# Mutating an antibody Fv against a cation transport regulator

The target is a cation transport regulator from Hyphomicrobiales, possibly just one domain of the protein. The site is a largely helical surface where small alanine and serine side chains lie among charged ones.

Target sequence: MPYPSNADLPPAVRHHLPPRAQDLYREAFNDAWASYAGDERREEIAHRTAWAAVKRYFHKGAAGQWEPNVHESNPAPPGGASI

Starting antibody Fv: VH: QVQLQQSDAELVKPGASVKISCKASGYNFADSALHWAKQKPEQGLEWIGYINIESGKIKYNEKFKGKATLTADKSSSTAYMQLNSLTSEDSAVYFCKRGLERHWGQGTTLTVSS VL: DIQMTQSPASLSVSVGETVTITCRASENVSGLLAWYQQKQGKSPQLLVYAADRLADGVPSRFSGSGSGTQYSLKINSLQSEDFGSYYCQHLVYKPWTFGGGTRLEIK

Modelled complex:
């Protein structure tokens, strides 16, 4: 099922990701979900895609909090509306 | 059986625009995003963009922003791609596709010739 | 953009041989990779999705494998209908780019 807002995201995502990463997760999930209609693995692939998108721009820090990547050649993480 | 039926081949002059259609059948048109891809002769494939039929959300490959415009008509189960300001670099076969990797239309050949 | 490097660009082989085509991504694509077959004059057809899952109706002589940045399509006991072009595509984040293709020809 697509997520209309960050409040609808799974607890593990809401609890561990900062708001910008939640935006990215939701956008990537919803796009993959729309692309795999009728596939029995739709949800699995959509979650896997969403995490891959987050990991491109964020990493898990030492305290378990997700933080933006700080490499200067990386673009800023995209806003939720522009993926 | 899913079918994506595209409009016929086009031969056009540089600077013109064309609108390629993709009529869907055999599935619920609103349930899947409709994607477009370009294949130049003797080259690989490029993703152009998608339109989410249910929400109307549109995303483009940055390379094709301003070149391509995606629309859809739910009532006729038809998606459209308009290509503007055509040059010889736009000569290619264009495909519509259901989702990122699923069913493909038969392709529409565009030839831009001076 | 994630760049997909596909090799070989072309390959001449006989029916019955085993073929491996590779695809290297410039970044980790986390197994979100598809393989397509395109016969001359036809549209691409999905063979493998999610790196290693066969699409419906695809013969078991096809298999996909790989992780991270390195992926392969293997065709065991090649049949006459398998000649054509093959493409990989990553599906991580837009733009979803394709490999340059592999033309598989009869020796």
């Amino acid at each position: 099922m697509p997520y209309p807002s960050n409040a609808d995201l799974p607890p593990a995502v809401r609890h561990h990701l900062p708001p910008r990463a939640q935006d990215l997760y939701r956008e990537a999930f919803n796009d993959a979900w729309a692309s795999y209609a009728g596939d029995e693995r739709r949800e699995e692939i959509a979650h896997r895609t969403a995490w891959a998108a987050v990991k491109r721009y964020f990493h898990k820090g030492a305290a378990g909090q997700w933080e933006p990547n700080v490499h200067e050649s990386n673009p800023a993480p995209p806003g939720g509306a522009s993926i | 059986q899913v079918q994506l039926q595209q409009s016929d081949a086009e031969l056009v002059k540089p600077g013109a625009s064309v609108k390629i259609s993709c009529k869907a059948s055999g599935y619920n048109f609103a349930d899947s995003a409709l994607h477009w891809a370009k294949q130049k002769p003797e080259q690989g494939l490029e993703w152009i963009g998608y339109i989410n039929i249910e929400s109307g959300k549109i995303k483009y490959n940055e390379k094709f922003k301003g070149k391509a415009t995606l629309t859809a008509d739910k009532s006729s189960s038809t998606a459209y791609m308009q290509l503007n300001s055509l040059t010889s670099e736009d000569s290619a076969v264009y495909f519509c596709k259901r989702g990122l990797e699923r069913h493909w239309g038969q392709g529409t050949t565009l030839t831009v010739s001076s | 953009d994630i760049q997909m490097t596909q090799s070989p660009a072309s390959l001449s082989v006989s029916v019955g041989e085993t073929v491996t085509i590779t695809c290297r991504a410039s970044e980790n694509v986390s197994g979100l990779l598809a393989w397509y077959q395109q016969k001359q004059g036809k549209s691409p057809q999905l063979l493998v999705y999610a790196a290693d899952r066969l699409a419906d109706g695809v013969p078991s002589r096809f298999s996909g494998s790989g992780s991270g940045t390195q992926y392969s399509l293997k065709i065991n006991s090649l049949q006459s209908e398998d000649f054509g072009s093959y493409y990989c595509q990553h599906l991580v984040y837009k733009p979803w780019t394709f490999g340059g293709g592999t033309r598989l020809e009869i020796k």

Every structure and binding outcome here is a computed prediction, and none has been measured in the laboratory. Binder residues carry H: for the heavy chain or L: for the light chain, and target residues have no prefix. Numbering runs sequentially along each chain and follows no antibody scheme.

At the start, the heavy chain meets the target between E27 and A37, while the light chain mainly covers R41 to R56. Each step makes one mutation in the baseline, the best design so far, and is judged against it.

## 1. L:S30->W

What does a bulky tryptophan do in CDR-L1? L:S30->W is predicted to be tolerated, and the baseline stays. The backbone hydrogen bond from this position to R48 survives, and the new ring rests against A52 and K55. Elsewhere, H:R102 trades a hydrogen bond to the A37 backbone for a salt bridge with D39. The added contact brings no clear benefit.

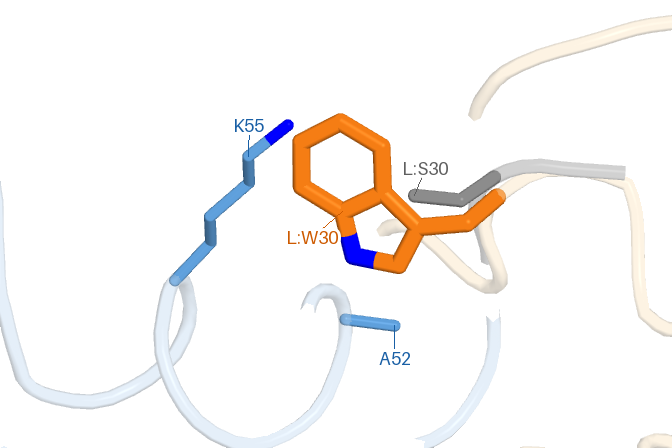
L:S30->W beside A52 and K55, with the old side chain gray, the new one orange and target residues blue. Dashes in these pictures mark polar contacts in a single prediction; the description keeps to bonds found in a majority of the models.

## 2. L:K59 has a heavy-chain namesake: H:K59->S

Does CDR-H2 need this lysine? H:K59->S leaves predicted affinity about level and is not kept. The salt bridge to E27 disappears, serine finds no steady partner, and L:Y49 loses its hydrogen bond to R41. The salt bridge seems to contribute little in this pose, as is common when water competes for the charges.

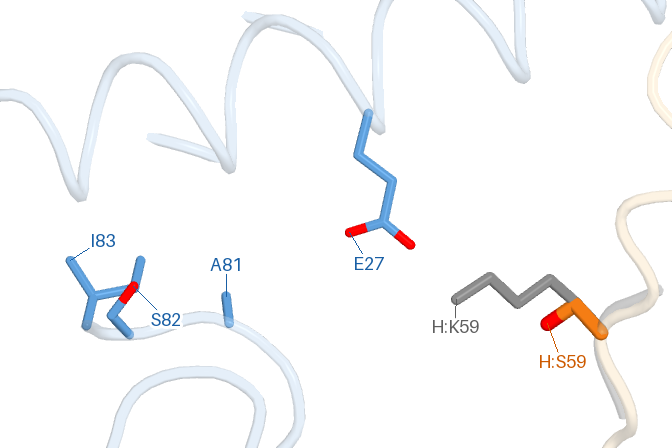
H:K59->S with target residues E27, A81, S82 and I83.

## 3. L:G31->L

Can the glycine of CDR-L1 take a side chain? L:G31->L gives a poorer predicted binder. Glycine only grazes R48, and with leucine the complex has no reliable predicted arrangement. The loop may need glycine's small size or backbone freedom.

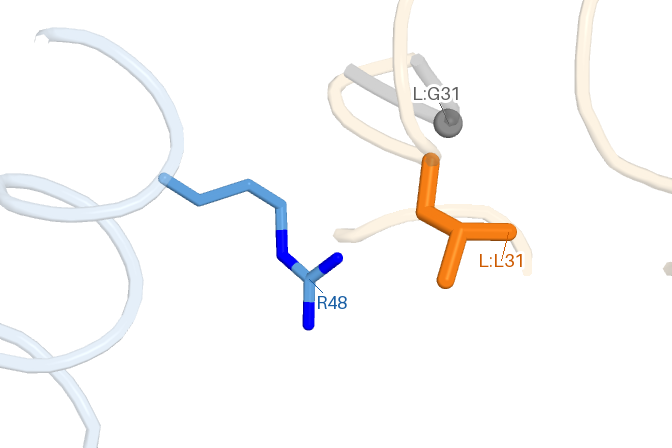
L:G31->L near target residue R48.

## 4. L:L32->H

How does a polar ring fare one position further along? With L:L32->H, predicted affinity falls. Leucine lies against R48 and T49, whereas the histidine variant cannot be placed with confidence. An aliphatic side chain plausibly suits the arginine's hydrocarbon stem and the threonine's methyl group better.

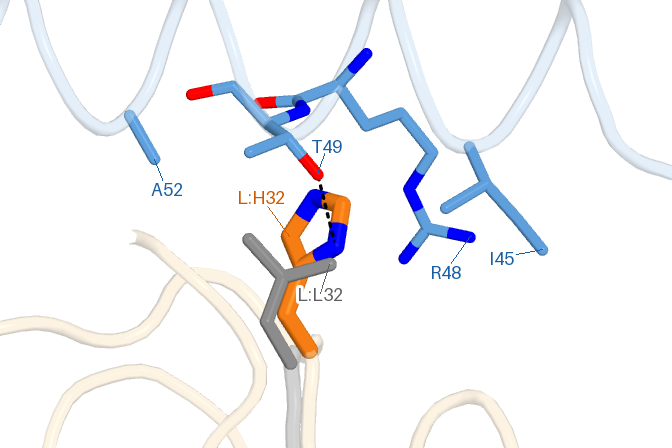
L:L32->H among target residues I45, R48, T49 and A52.

## 5. H:S32->V

What if a serine in CDR-H1 becomes hydrophobic? H:S32->V is expected to hurt. Serine makes only glancing contact with A34 and A37. Those alanines might look like good partners for valine, but the variant's pose is uncertain, so contacts cannot explain the loss.

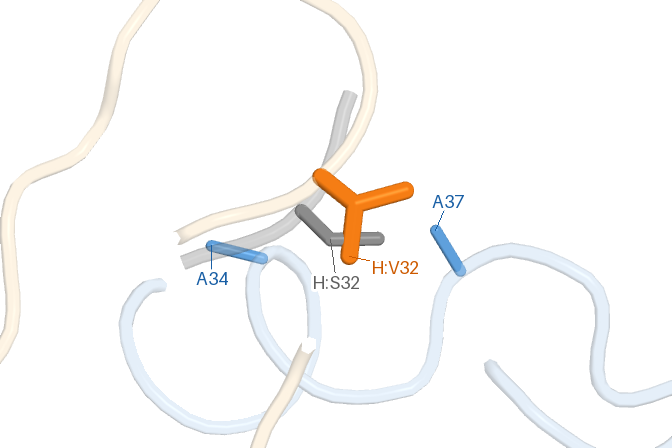
H:S32->V next to target residues A34 and A37.

## 6. H:Y50->K

Can lysine stand in for the tyrosine of CDR-H2? H:Y50->K makes little predicted difference, so tyrosine stays. Tyrosine touches D31 and hydrogen-bonds to it, while lysine forms a salt bridge there. Meanwhile H:A33 loses its hold on A34, and H:H35 its hydrogen bond to S35, which may offset the new charge pair.

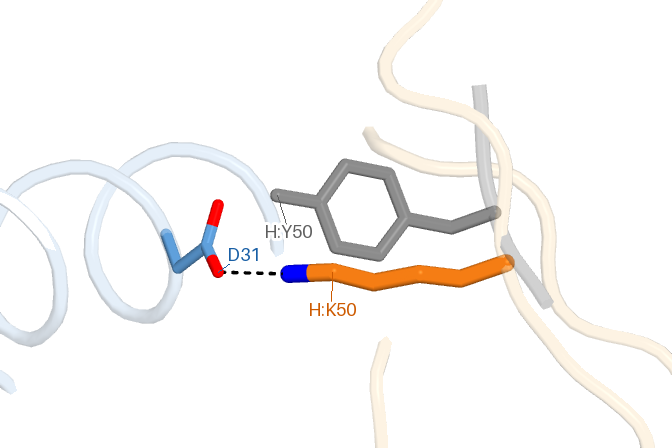
H:Y50->K with target residue D31.

## 7. L:L32->W

Does a large aromatic group suit the leucine position of CDR-L1? L:L32->W is predicted to be damaging. Leucine's fit against R48 and T49 gives way to an unreliable pose. Since histidine also fares poorly, this spot may not accommodate rigid rings.

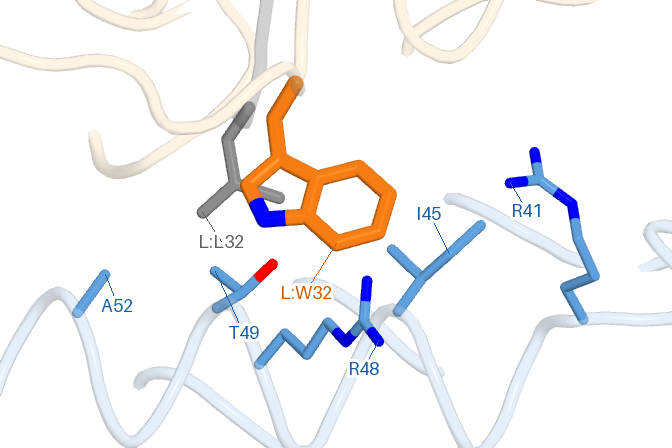
L:L32->W among target residues R41, I45, R48, T49 and A52.

## 8. L:S30->T

How much does one added methyl group matter in CDR-L1? The modelled interface deteriorates with L:S30->T. The serine version bonds to R48 through its backbone, but the threonine version settles into no trustworthy pose. Size alone is an unlikely cause, given that tryptophan is tolerated. Branching next to the backbone may disturb the loop.

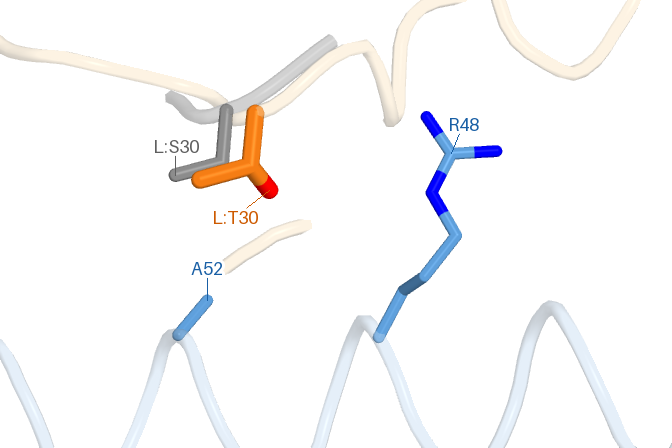
L:S30->T near target residues R48 and A52.

## 9. L:S30->H

And what about histidine in the same place? L:S30->H is a far better predicted binder and becomes the baseline. The backbone hydrogen bond to R48 is replaced by contact with A52, whose small side chain leaves room for a ring.

Other contacts move too. L:Y93 gains a hydrogen bond to the A52 backbone as L:V92 leaves that residue, H:L100 reaches Y36, and H:R102 exchanges its bond to A37 for a salt bridge with D39. Tryptophan also touches A52 without helping, so the gain may come from this wider adjustment.

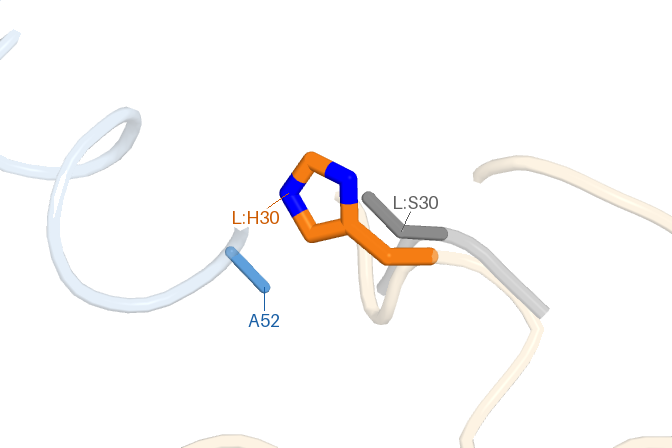
L:S30->H beside target residue A52.

## 10. H:N52->D

What happens when an amide in CDR-H2 becomes an acid of similar shape? Predicted affinity falls sharply with H:N52->D. Both side chains merely brush A34, and L:R53 loses contact with R41, which hardly accounts for so large a drop. One possibility is that the charge is partly shielded from water with no partner to compensate.

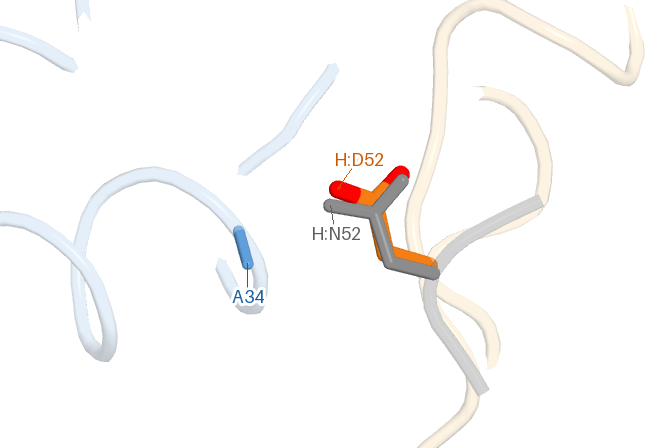
H:N52->D near target residue A34, with the old binder laid onto the new pose.

## 11. H:Y50->R

Does arginine behave like lysine in CDR-H2? H:Y50->R is expected to hurt. It replaces tyrosine's hydrogen bond to D31 with a salt bridge, but H:K57 and L:K94 lose the bridges they make to D31 in this baseline. New contacts from H:K59 to I83 and from L:K94 to S82 apparently do not compensate. The broad guanidinium group may crowd out the aspartate's other partners.

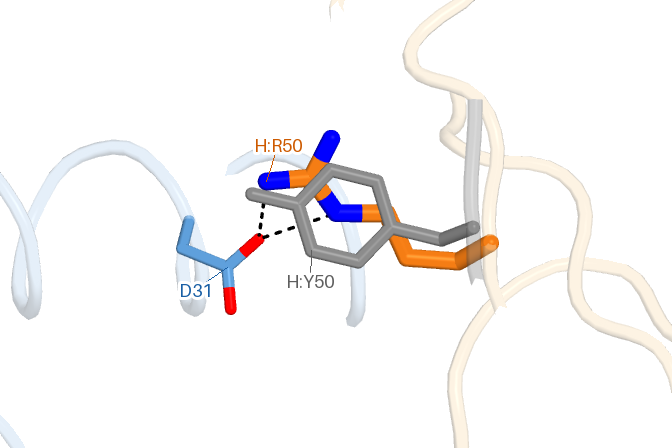
H:Y50->R with target residue D31.

## 12. L:Y93->F

What follows from removing a hydroxyl in CDR-L3? L:Y93->F is predicted to be advantageous and joins the baseline. The hydrogen bond to the A52 backbone goes, while the ring keeps A52 and R56 and adds A53, a suitable nonpolar neighbour.

The pose also shifts. H:A33 moves its backbone hydrogen bond from A34 to A37, H:D31 pairs backbone to backbone with G38, and H:H35 bonds to the S35 backbone. The H:Y50 hydrogen bond to D31 and the H:K57 salt bridge to E27 are lost. Dropping the hydroxyl may let the whole Fv seat itself more favorably.

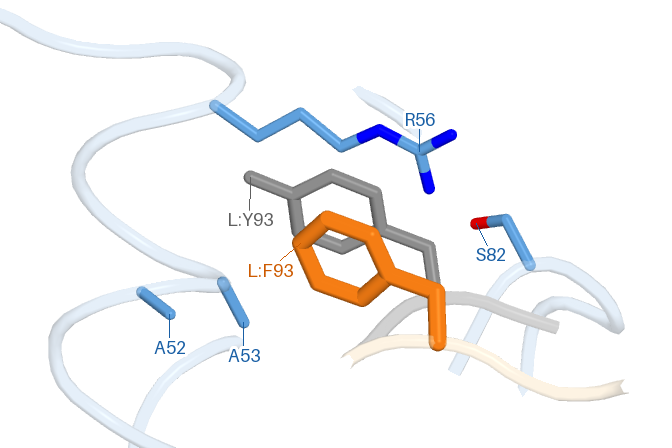
L:Y93->F among target residues A52, A53, R56 and S82.

## 13. H:N52->D

Does the shifted pose change the answer for aspartate in CDR-H2? H:N52->D again gives a much poorer predicted binder. Asparagine now hydrogen-bonds to the A34 backbone, whereas aspartate only skims A34 and A37. H:E101 also ends up near the like-charged D39. The same large loss in both poses suggests that negative charge is the problem.

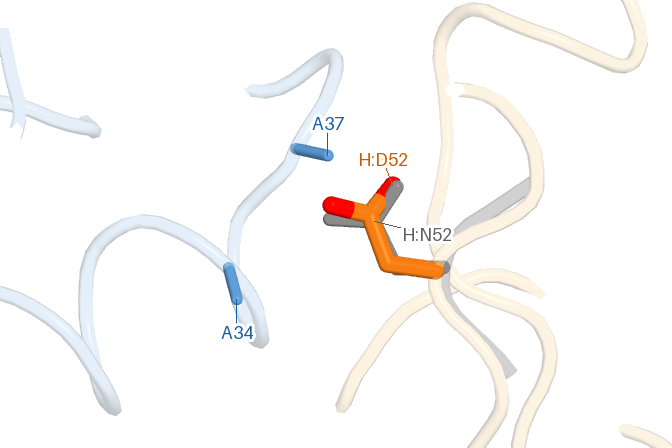
H:N52->D next to target residues A34 and A37.

## 14. H:G99->V

Is there room for valine at the glycine of CDR-H3? The modelled interface improves with H:G99->V, and the mutation is carried forward. Glycine scarcely reaches Y36 and D39, but valine sits against Y36, probably filling space beside the aromatic ring. H:Y50 regains its hydrogen bond to D31 and H:K59 forms a salt bridge there, although L:W96 loses contact with S35.

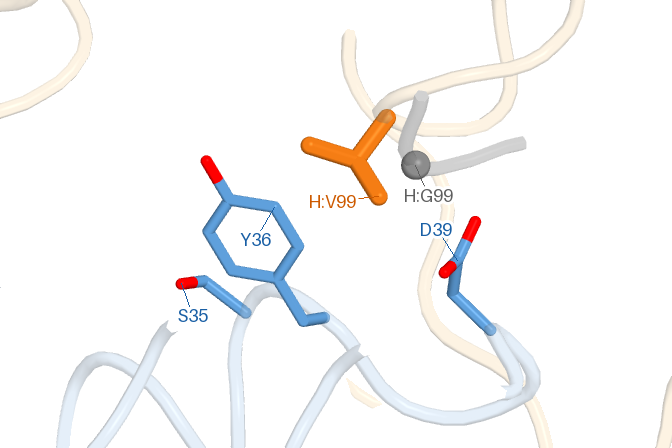
H:G99->V with target residues S35, Y36 and D39.

## 15. H:Y50->F

Does the tyrosine hydroxyl matter in CDR-H2? H:Y50->F is predicted to be tolerated, leaving the baseline unchanged. The hydrogen bond to D31 is gone, but the ring still covers A34 and S35. Nearby, L:W96 replaces H:A33 against S35, and H:K59 lies less closely against D31. The hydroxyl appears dispensable.

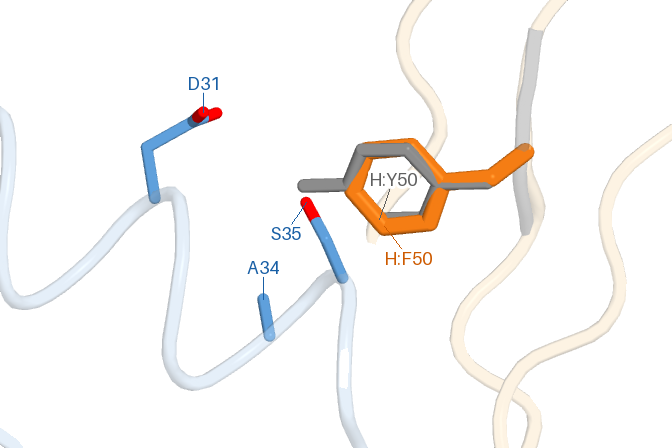
H:Y50->F beside target residues D31, A34 and S35.

## 16. H:N52->F

How does the asparagine position of CDR-H2 respond to a large, neutral ring? Predicted affinity holds about steady with H:N52->F, and asparagine is retained. Phenylalanine gives up the hydrogen bond to the A34 backbone and lies across A34 and A37. Nonpolar contact can apparently replace that bond, which supports charge as the cause of aspartate's losses.

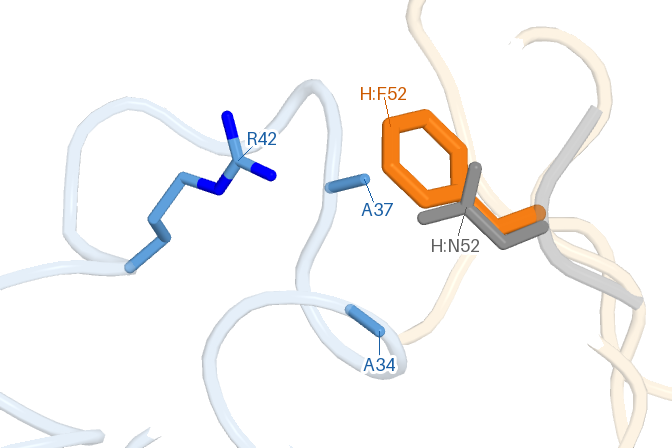
H:N52->F with target residues A34, A37 and R42.

## 17. L:R53->Y

What is the effect of removing a positive charge from CDR-L2? L:R53->Y is expected neither to help nor to hurt, and is not adopted. Arginine forms a salt bridge with E44 but also sits near the positive R48. Tyrosine makes no lasting contact, so losing the attraction and the repulsion together may roughly balance.

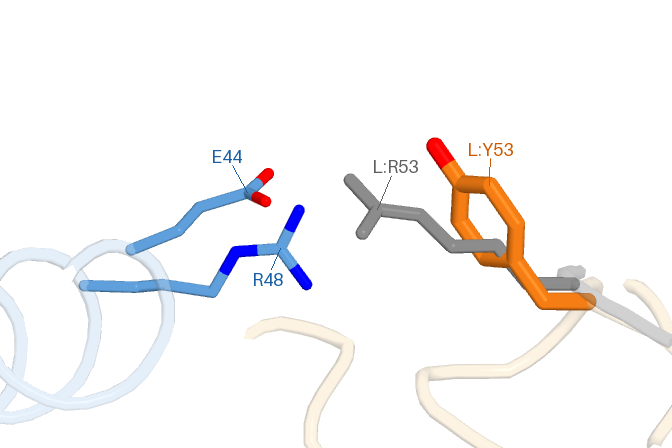
L:R53->Y near target residues E44 and R48.

## 18. L:H30->D

Can an acid replace the histidine in CDR-L1? L:H30->D is a comparable predicted binder, so histidine remains. Histidine leans on A52 and K55 in this baseline. Aspartate keeps the A52 contact, forms a salt bridge with K55 and restores the backbone hydrogen bond to R48. Charge pairing seems able to substitute for the ring.

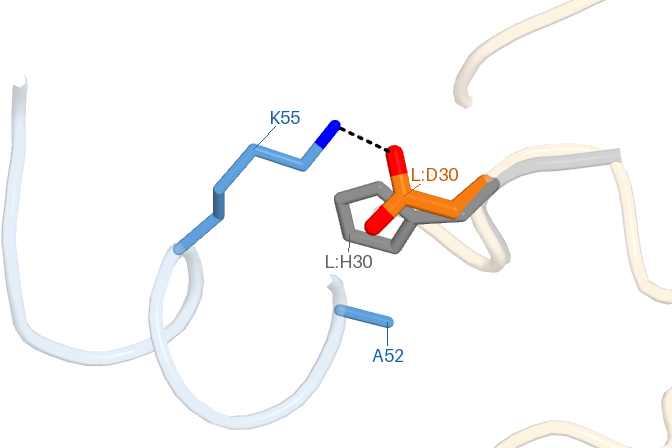
L:H30->D beside target residues A52 and K55.

## The final design and what the target wants

The best design is the baseline from step 14, carrying L:S30->H, L:Y93->F and H:G99->V. It is a far better predicted binder than the start, and its interface is modelled with confidence.

Final sequence: VH: QVQLQQSDAELVKPGASVKISCKASGYNFADSALHWAKQKPEQGLEWIGYINIESGKIKYNEKFKGKATLTADKSSSTAYMQLNSLTSEDSAVYFCKRVLERHWGQGTTLTVSS VL: DIQMTQSPASLSVSVGETVTITCRASENVHGLLAWYQQKQGKSPQLLVYAADRLADGVPSRFSGSGSGTQYSLKINSLQSEDFGSYYCQHLVFKPWTFGGGTRLEIK

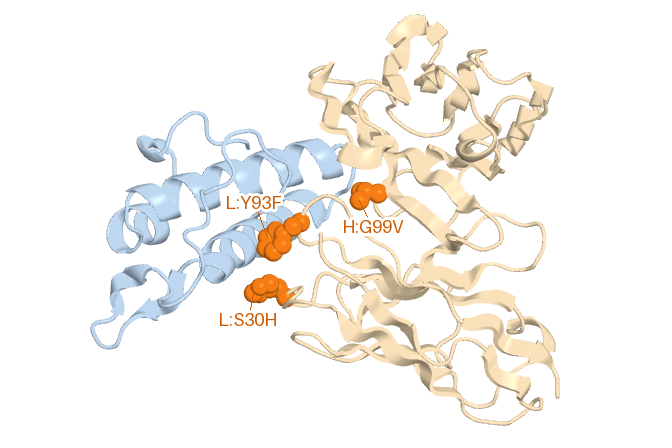
The whole final complex, with the target pale blue, the binder pale orange and side chains that differ from the start as orange spheres.

Along the target helix from R48 to R56, the predictions favor a close fit around A52 and A53. L:93 does better with phenylalanine than tyrosine. L:30 does best with histidine or aspartate, both of which reach A52 and K55, while tryptophan adds nothing over serine and threonine is worse. L:G31 and L:L32 are best left alone, as every replacement tried lowers predicted affinity.

Around A34 to D39, the predictions favor uncharged side chains: valine at H:99 against Y36, tyrosine or phenylalanine at H:50, and asparagine or phenylalanine at H:52. Aspartate at H:52 is the clearest thing to avoid. Arginine at H:50 is also disfavored, perhaps because D31 already has positive partners, which in the final model are H:K57, H:K59 and L:K94.

The modelled interface also includes hydrogen bonds from H:A33, H:H35 and H:R98 to the target backbone, contacts from H:L100 and L:Y49 to R41, and a salt bridge from L:E27 to R56, though no step tests those positions. Overall, the predictions favor shape fit against this target's alanines and Y36 over extra salt bridges to its charged residues.